Biochemist: Which surface of the target does this binder cover?

Structural biologist: Mainly a face of β-strands, along with the C-terminal tail, on small ribosomal subunit protein bS6 from Desulfitobacterium hafniense. The structures and binding outcomes here all come from prediction, not measurement.

Biochemist: The target sequence is: MKAYEVLYVIRPDLDDEAVAATVDKLSEVVTNNGGADVAIDKWGKRRLAYEVNDYREGFYILMNFNGEARTAQEVERIMKISDAVVRFLTTKKED

The starting nanobody, numbered sequentially rather than by an antibody scheme, is: QVQLQESGGGLVQPGGSLRLSCAASGTDISSGWHGWYRQAPGKERELVASIITGIGPYYAESVEGRFTISRDNVKNTLYLQMNSLKPEDTAMYYCRDHKHDSWGQGTQVTVSS

In silico complex, binder last:
Amino acid sequence: MKAYEVLYVIRPDLDDEAVAATVDKLSEVVTNNGGADVAIDKWGKRRLAYEVNDYREGFYILMNFNGEARTAQEVERIMKISDAVVRFLTTKKED
Amino acid sequence: QVQLQESGGGLVQPGGSLRLSCAASGTDISSGWHGWYRQAPGKERELVASIITGIGPYYAESVEGRFTISRDNVKNTLYLQMNSLKPEDTAMYYCRDHKHDSWGQGTQVTVSS
Repeated sequence: MKAYEVLYVIRPDLDDEAVAATVDKLSEVVTNNGGADVAIDKWGKRRLAYEVNDYREGFYILMNFNGEARTAQEVERIMKISDAVVRFLTTKKED
Repeated sequence: QVQLQESGGGLVQPGGSLRLSCAASGTDISSGWHGWYRQAPGKERELVASIITGIGPYYAESVEGRFTISRDNVKNTLYLQMNSLKPEDTAMYYCRDHKHDSWGQGTQVTVSS
């Protein structure tokens, strides 16, 4: 198993229930695909970039987990087809 | 091996400016997730700003509008431009590479009249 860190952004126009449902769904994808030790850190709804334009607005969710490459691949697949997730970055932790 | 070296800290009056640099080797600053964190005496280390490929810059609410994170891919260096500094910005500032969970040794910023 390897440590993975996924930062994903949920679109800002969803209500709290829809945000929670998205977080729960992605956490379940981890555990259903050979992952474990899911930790969620919610950064909040609003983030602004001051240099260029409004960008990266949304609900920022940090998810850490231990899993396999297939775990991370399935999480990314689900995020890519999700109407709720607008941006993400997956980092496989390395020594 | 990943090595991160911060510089640019110092003593500055309230309202002043500083620019921090983090020279990196063994990791590619041009992509991934890199950030600045700070730790004041008696407090936990906190995120100040991140630059995240595919997402963009992120700032803690306490510094939004005053600090700007950037990176120079040619020099493989991460920057934090700090304007309108306040005494509560006094802390040791650390640069982090998230992929390797690597930290620099830090640079002290002191804002005092």

Do Pro57→Phe and Tyr58→Asp together make the binder less effective?

Structural biologist: Yes, far less effective, by prediction. In the binder's CDR2, Pro57 rests against target Ala49, and Tyr58 against target Trp43 and Tyr60. The candidate has no reliable placement on the target. Losing that aromatic contact may matter, but the two substitutions can't be separated here.

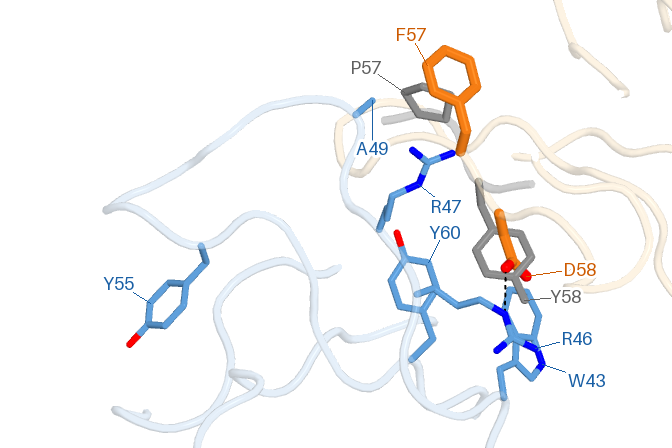
Pro57→Phe and Tyr58→Asp near target Trp43, Ala49 and Tyr60, with old side chains gray, new ones orange and target residues blue. These views use one predicted model apiece and draw its polar contacts as dashes; some don't hold up in repeat predictions, and the text doesn't count them.

Biochemist: Would you expect Lys99→Arg with His100→Tyr to help the binder engage?

Structural biologist: Yes, they should help greatly, and this becomes the best design so far. In CDR3, Arg99 keeps the backbone hydrogen bond to target Glu94, though the lysine's salt bridge to it and contact with target Thr91 disappear. Tyr100 lies against Glu94, as histidine does. These contacts don't explain the gain, and neither substitution can claim it alone.

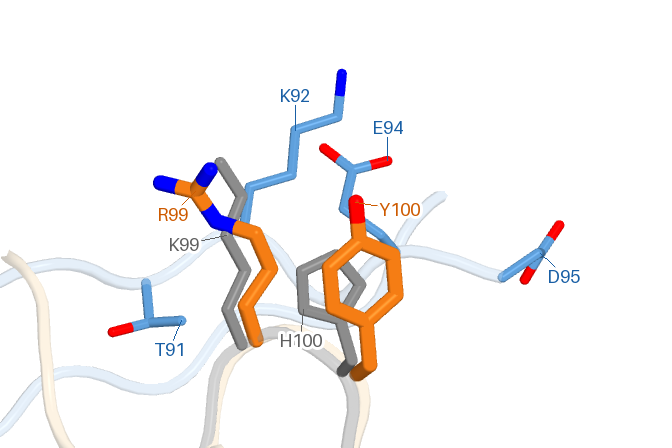
Lys99→Arg and His100→Tyr beside target Thr91 and Glu94.

Biochemist: Is the His98→Tyr candidate a weaker or stronger partner?

Structural biologist: Much weaker, the prediction says. His98 in CDR3 hydrogen-bonds to target Glu5 and, through the backbone, to target Lys93. With tyrosine, no dependable complex emerges. The longer side chain probably can't put its polar group where the imidazole meets Glu5.

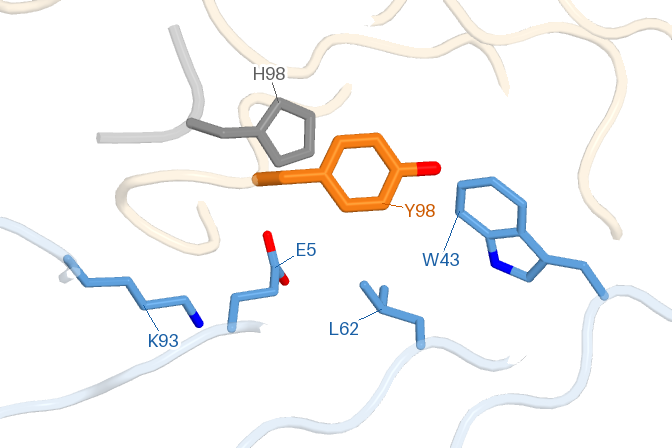
His98→Tyr near target Glu5 and Lys93.

Biochemist: Is the binder worse after Gly56→Phe and Tyr58→Trp than the best design so far?

Structural biologist: Yes, it is predicted to bind far worse. Gly56 in CDR2 only grazes the target's Arg56, while Tyr58 now nestles among target Trp43, Arg46, Leu48 and Tyr60, hydrogen-bonding to Arg46. The candidate's position is uncertain, and either added bulk could be responsible.

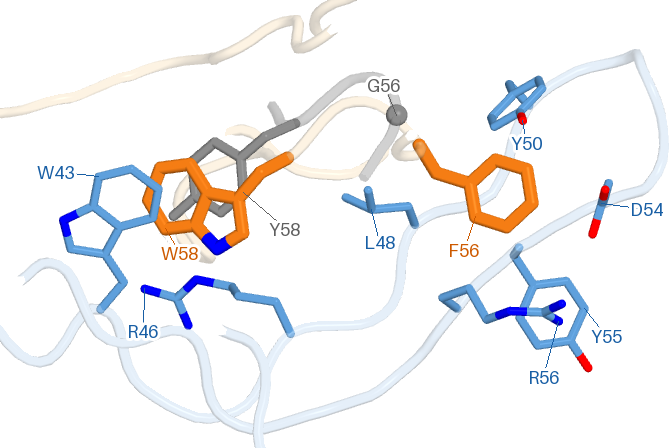
Gly56→Phe and Tyr58→Trp near target Trp43, Arg46, Leu48 and Arg56.

Biochemist: Do Trp33→Tyr and Gly56→Thr make it less effective?

Structural biologist: Yes, far less in the model. Trp33 in CDR1 covers target Glu5, Leu7, Trp43 and Leu62, and the candidate finds no convincing fit. Tyrosine may suit that largely hydrophobic patch poorly, or threonine may restrict a loop that needs glycine's flexibility.

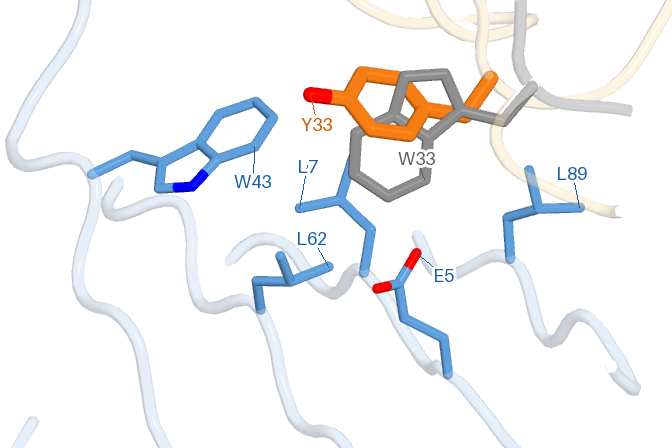
Trp33→Tyr near target Glu5, Leu7, Trp43 and Leu62.

Biochemist: Would you expect Tyr100→Leu to help?

Structural biologist: No, it should hinder engagement severely. The binder's Tyr100 lies along target Glu94, and with leucine the binding arrangement becomes unclear. Perhaps a flat ring supports the target's tail better than a branched side chain.

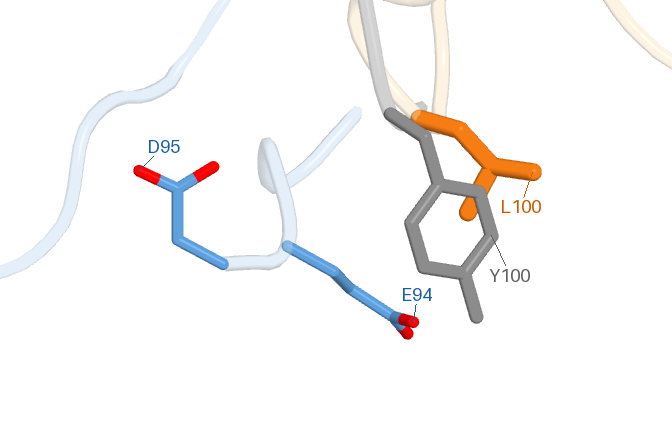
Tyr100→Leu beside target Glu94 and Asp95.

Biochemist: Is the candidate with Tyr58→Trp alone weaker or stronger?

Structural biologist: Much weaker, as computed, with no trustworthy placement. This substitution is therefore damaging even with the binder's Gly56 intact. Tryptophan lacks the hydroxyl and may be too wide for the space among target Trp43, Arg46, Leu48 and Tyr60.

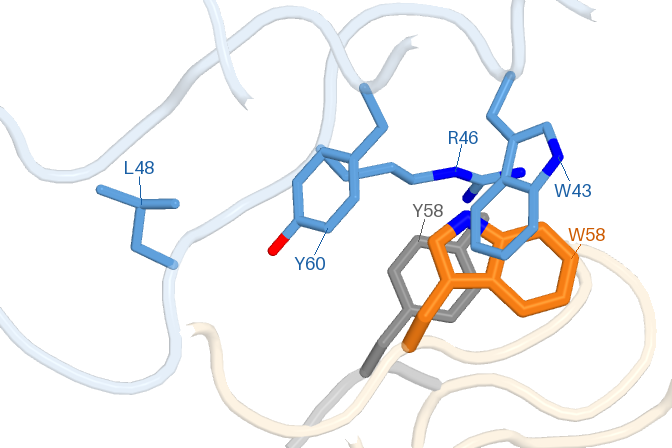
Tyr58→Trp among target Trp43, Arg46, Leu48 and Tyr60.

Biochemist: Is the binder worse after Gly32→Ser?

Structural biologist: Yes, its predicted binding is far worse. Gly32 in CDR1 just brushes target Leu89, whereas serine makes a hydrogen bond to target Thr91. The contacts don't account for the loss, and they show that an added hydrogen bond need not mean a better design.

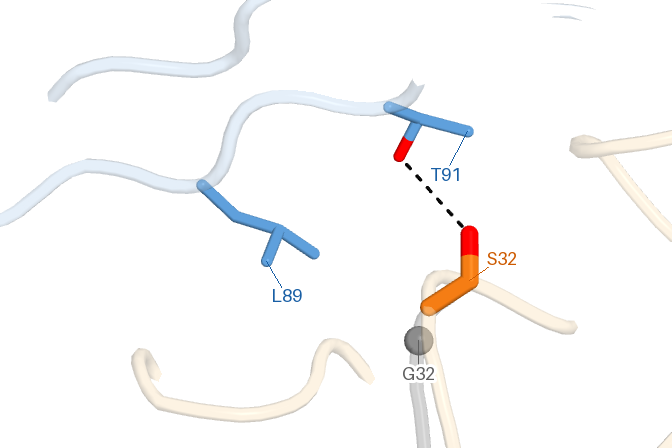
Gly32→Ser near target Leu89 and Thr91.

Biochemist: Does Gly32→Arg make it less effective?

Structural biologist: Yes, far less, according to the prediction. Arginine only skims target Leu89, Thr90 and Thr91. Elsewhere, binder Gly54 gains a backbone hydrogen bond to target Arg87 and binder Pro57 meets target Ala49. As with serine, the contacts leave the decline unexplained.

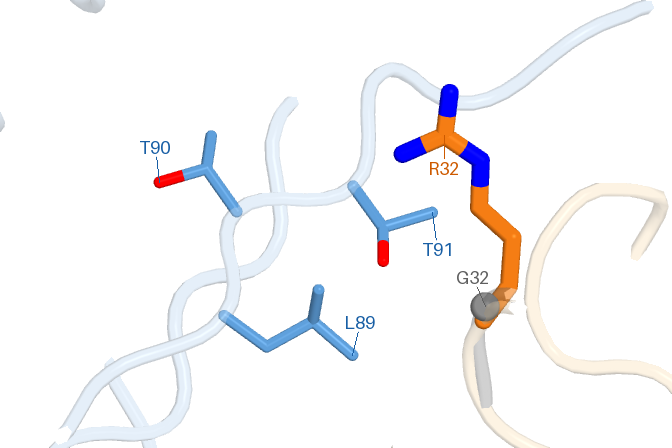
Gly32→Arg near target Leu89, Thr90 and Thr91.

Biochemist: Would you expect Tyr58→Asp alone to help?

Structural biologist: No, it should be a major hindrance, and the binder has no well-defined position. Aspartate could in principle pair with target Arg46, but it is probably too short and polar to replace a ring against target Trp43, Leu48 and Tyr60.

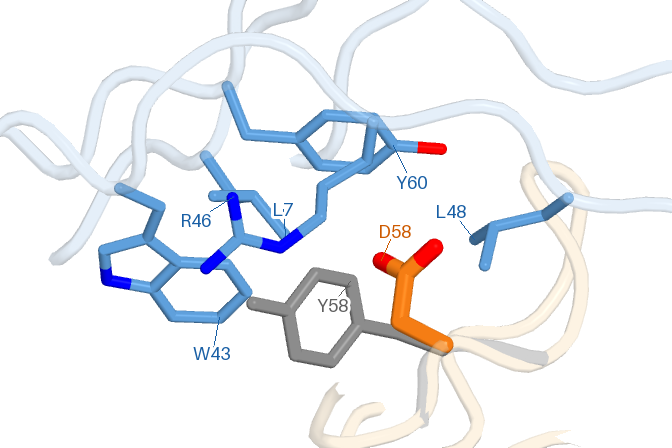
Tyr58→Asp, laid onto the earlier design's pose, near target Trp43, Arg46, Leu48 and Tyr60.

Biochemist: Is the Trp33→Ile candidate a weaker or stronger partner?

Structural biologist: Much stronger, the model indicates, so it becomes the best design so far, retaining Arg99 and Tyr100. Isoleucine keeps the contact with target Leu7, gives up Glu5, Trp43 and Leu62, and adds Leu89. Binder Ser50 and Ile52 now reach target Trp43, and Ile52 also meets Tyr60. Binder Ile55 loses target Leu7, and binder Tyr58 loses its hydrogen bond to Arg46. I infer that a compact hydrophobic side chain suits the two leucines and lets CDR2 settle against the target's aromatic rings.

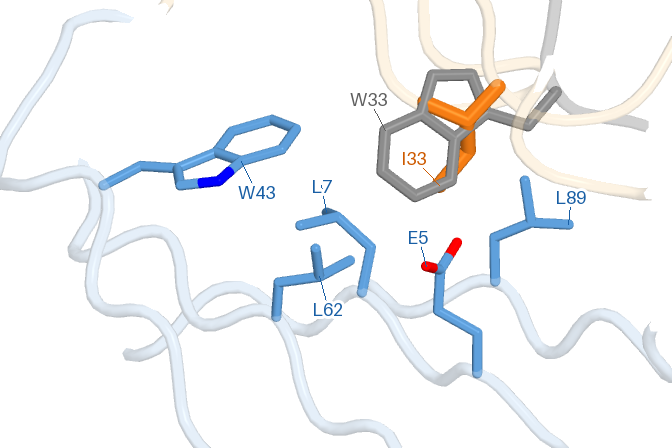
Trp33→Ile near target Leu7, Trp43, Leu62 and Leu89.

Biochemist: Is the binder worse after Ile33→Gly and Asp101→Tyr?

Structural biologist: Yes, it is expected to bind far worse, and no credible complex forms. Glycine removes the side chain touching target Leu7 and Leu89. Tyrosine removes the charge with which Asp101, in CDR3, forms a salt bridge to target Lys93. Either change could be responsible.

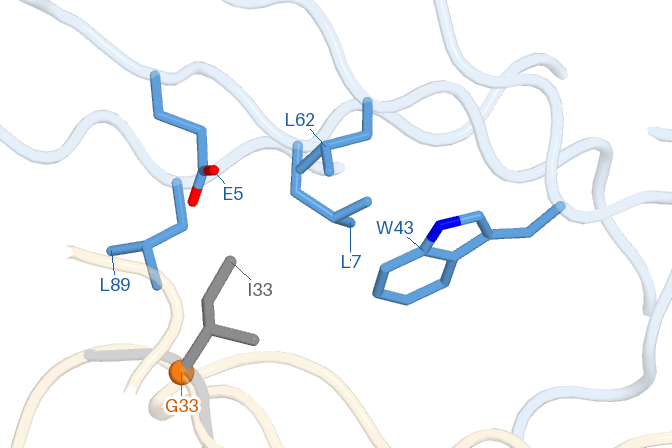
Ile33→Gly, laid onto the earlier design's pose, near target Leu7 and Leu89.

Biochemist: Do Tyr58→Phe and Arg99→Lys make it less effective?

Structural biologist: No, it is predicted to be about equally effective, and neither is carried forward. Phenylalanine stays against target Trp43 and Tyr60 but loses the Arg46 contact and the hydrogen bond that Tyr58 now makes to Trp43's backbone. Lysine matches arginine's present contacts with target Thr91 and Glu94, and binder His98 gains Trp43. The ring at 58 seems to matter more than its hydroxyl.

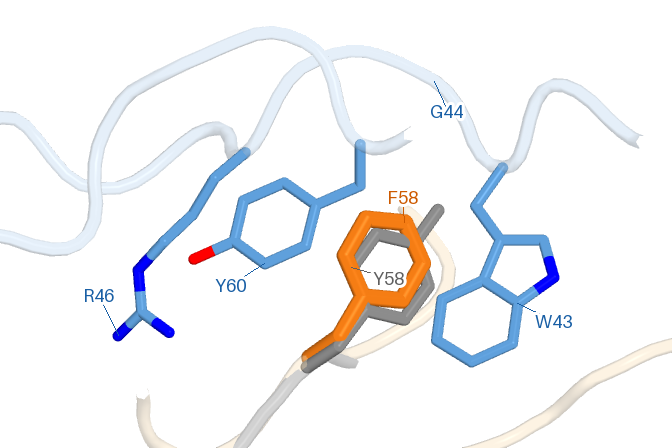
Tyr58→Phe near target Trp43, Arg46 and Tyr60.

Biochemist: Would you expect Tyr58→Phe with Tyr100→Phe to help?

Structural biologist: No, predicted engagement is about the same, so both tyrosines stay. Phe58 touches target Trp43, Gly44 and Tyr60, and Phe100 still lies against Glu94. A backbone hydrogen bond to target Arg46 shifts from binder Tyr59 to Pro57, and His98 again reaches Trp43. Both hydroxyls look dispensable.

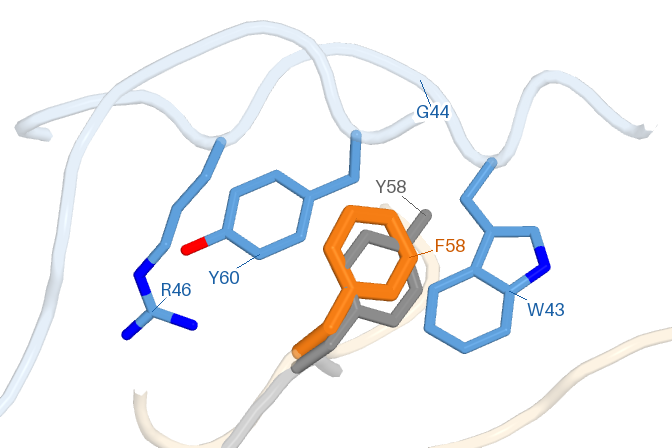
Tyr58→Phe beside target Trp43, Gly44 and Tyr60.

Biochemist: Is the Tyr58→Glu candidate weaker or stronger?

Structural biologist: Weaker, by prediction. Glutamate still touches target Trp43 and Tyr60 and forms a salt bridge with Arg46, but the hydrogen bond to Trp43's backbone goes, as does binder Ile52's contact with Trp43. The charge pair apparently can't make up for the ring.

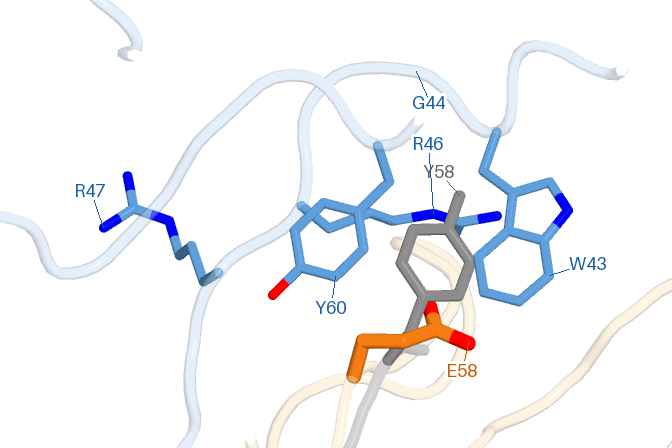
Tyr58→Glu near target Trp43, Arg46 and Tyr60.

Biochemist: Is the binder worse after Ile33→Arg and Asp101→Gly?

Structural biologist: Yes, far worse in predicted binding, with its location on the target unresolved. Arginine would bring a charge against target Leu7 and Leu89, and glycine gives up the salt bridge to Lys93. Their separate effects are unknown.

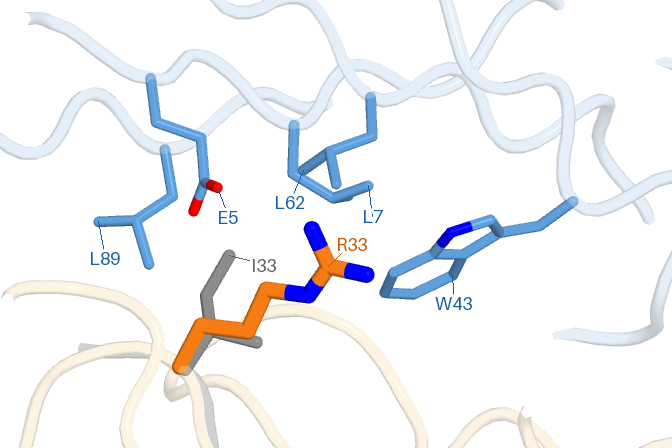
Ile33→Arg, laid onto the earlier design's pose, near target Leu7 and Leu89.

Biochemist: Do Tyr58→Leu and His98→Tyr make it less effective?

Structural biologist: Yes, far less as modelled, and no reliable arrangement appears. Leucine removes the ring beside target Trp43 and Tyr60. Tyrosine replaces a histidine that hydrogen-bonds to target Glu5 and now also touches Leu62. Since His98→Tyr is damaging alone in an earlier design, this says little about leucine.

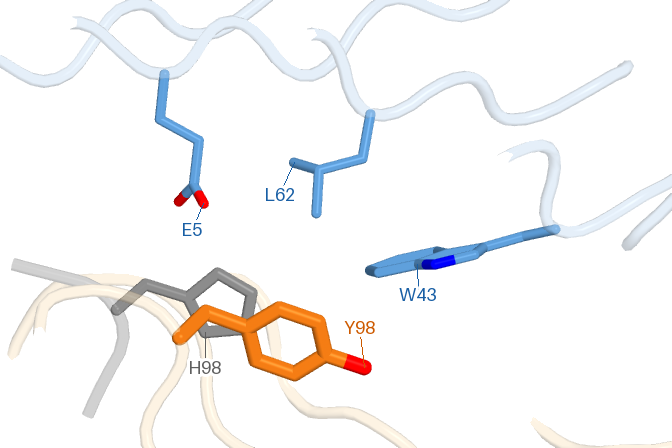
His98→Tyr near target Glu5, Trp43 and Leu62.

Biochemist: Would you expect Gly32→Lys with Asp101→Asn to help?

Structural biologist: No, engagement seems essentially unaffected in the prediction, so neither is kept. Where glycine just brushes target Leu89, lysine hydrogen-bonds to Thr90's backbone and rests against Thr91. Asparagine loses the salt bridge to target Lys93 but also removes a negative charge near Glu5. Gains and losses may cancel, or both substitutions may be neutral.

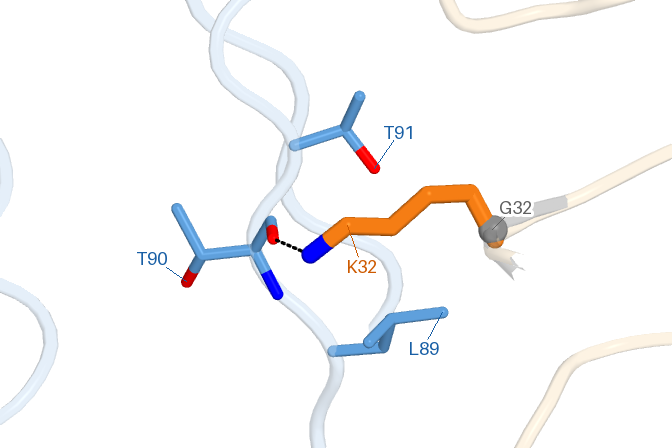
Gly32→Lys near target Leu89, Thr90 and Thr91.

Biochemist: Which design is best overall?

Structural biologist: The one carrying Trp33→Ile, Lys99→Arg and His100→Tyr. It is predicted to bind far better than the start, with a confidently modelled interface.

Its sequence is: QVQLQESGGGLVQPGGSLRLSCAASGTDISSGIHGWYRQAPGKERELVASIITGIGPYYAESVEGRFTISRDNVKNTLYLQMNSLKPEDTAMYYCRDHRYDSWGQGTQVTVSS

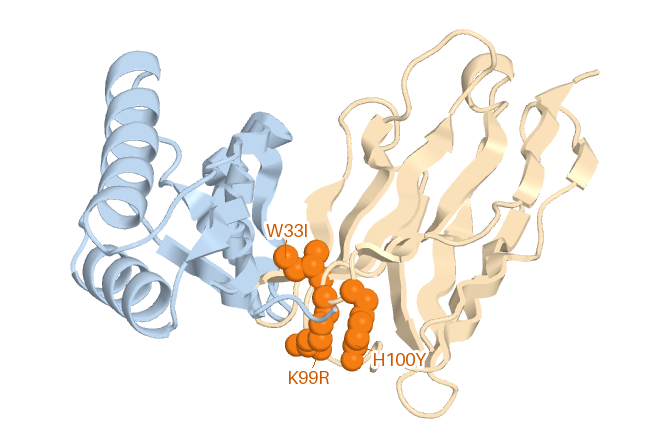
The whole final complex, with the target pale blue, the binder pale orange and side chains that differ from the start as orange spheres.

Biochemist: What does this target want from a binder?

Structural biologist: On the strands, the predictions favor well-fitted hydrophobic side chains. Binder position 33 does best with a compact one, isoleucine, against target Leu7 and Leu89. Position 58 prefers tyrosine or phenylalanine against target Trp43 and Tyr60. Binder Ile52 and Ile55 extend this contact, with Ile55 reaching target Val9 and Phe88, though neither is varied here.

In CDR3, they favor histidine at 98 for target Glu5, arginine or lysine at 99 with its backbone bonded to target Glu94, and tyrosine or phenylalanine at 100. Binder Asp101 pairs with target Lys93, but asparagine is tolerated alongside Lys32.

They disfavor tryptophan or an acidic residue at 58, tyrosine at 98 and leucine at 100. Serine and arginine at 32 also fare badly, at least with Trp33 present. Glycine or arginine at 33 and larger residues at 56 are suspect, though they appear only with other substitutions. Overall, the predictions favor a close fit over added bulk or an extra polar bond.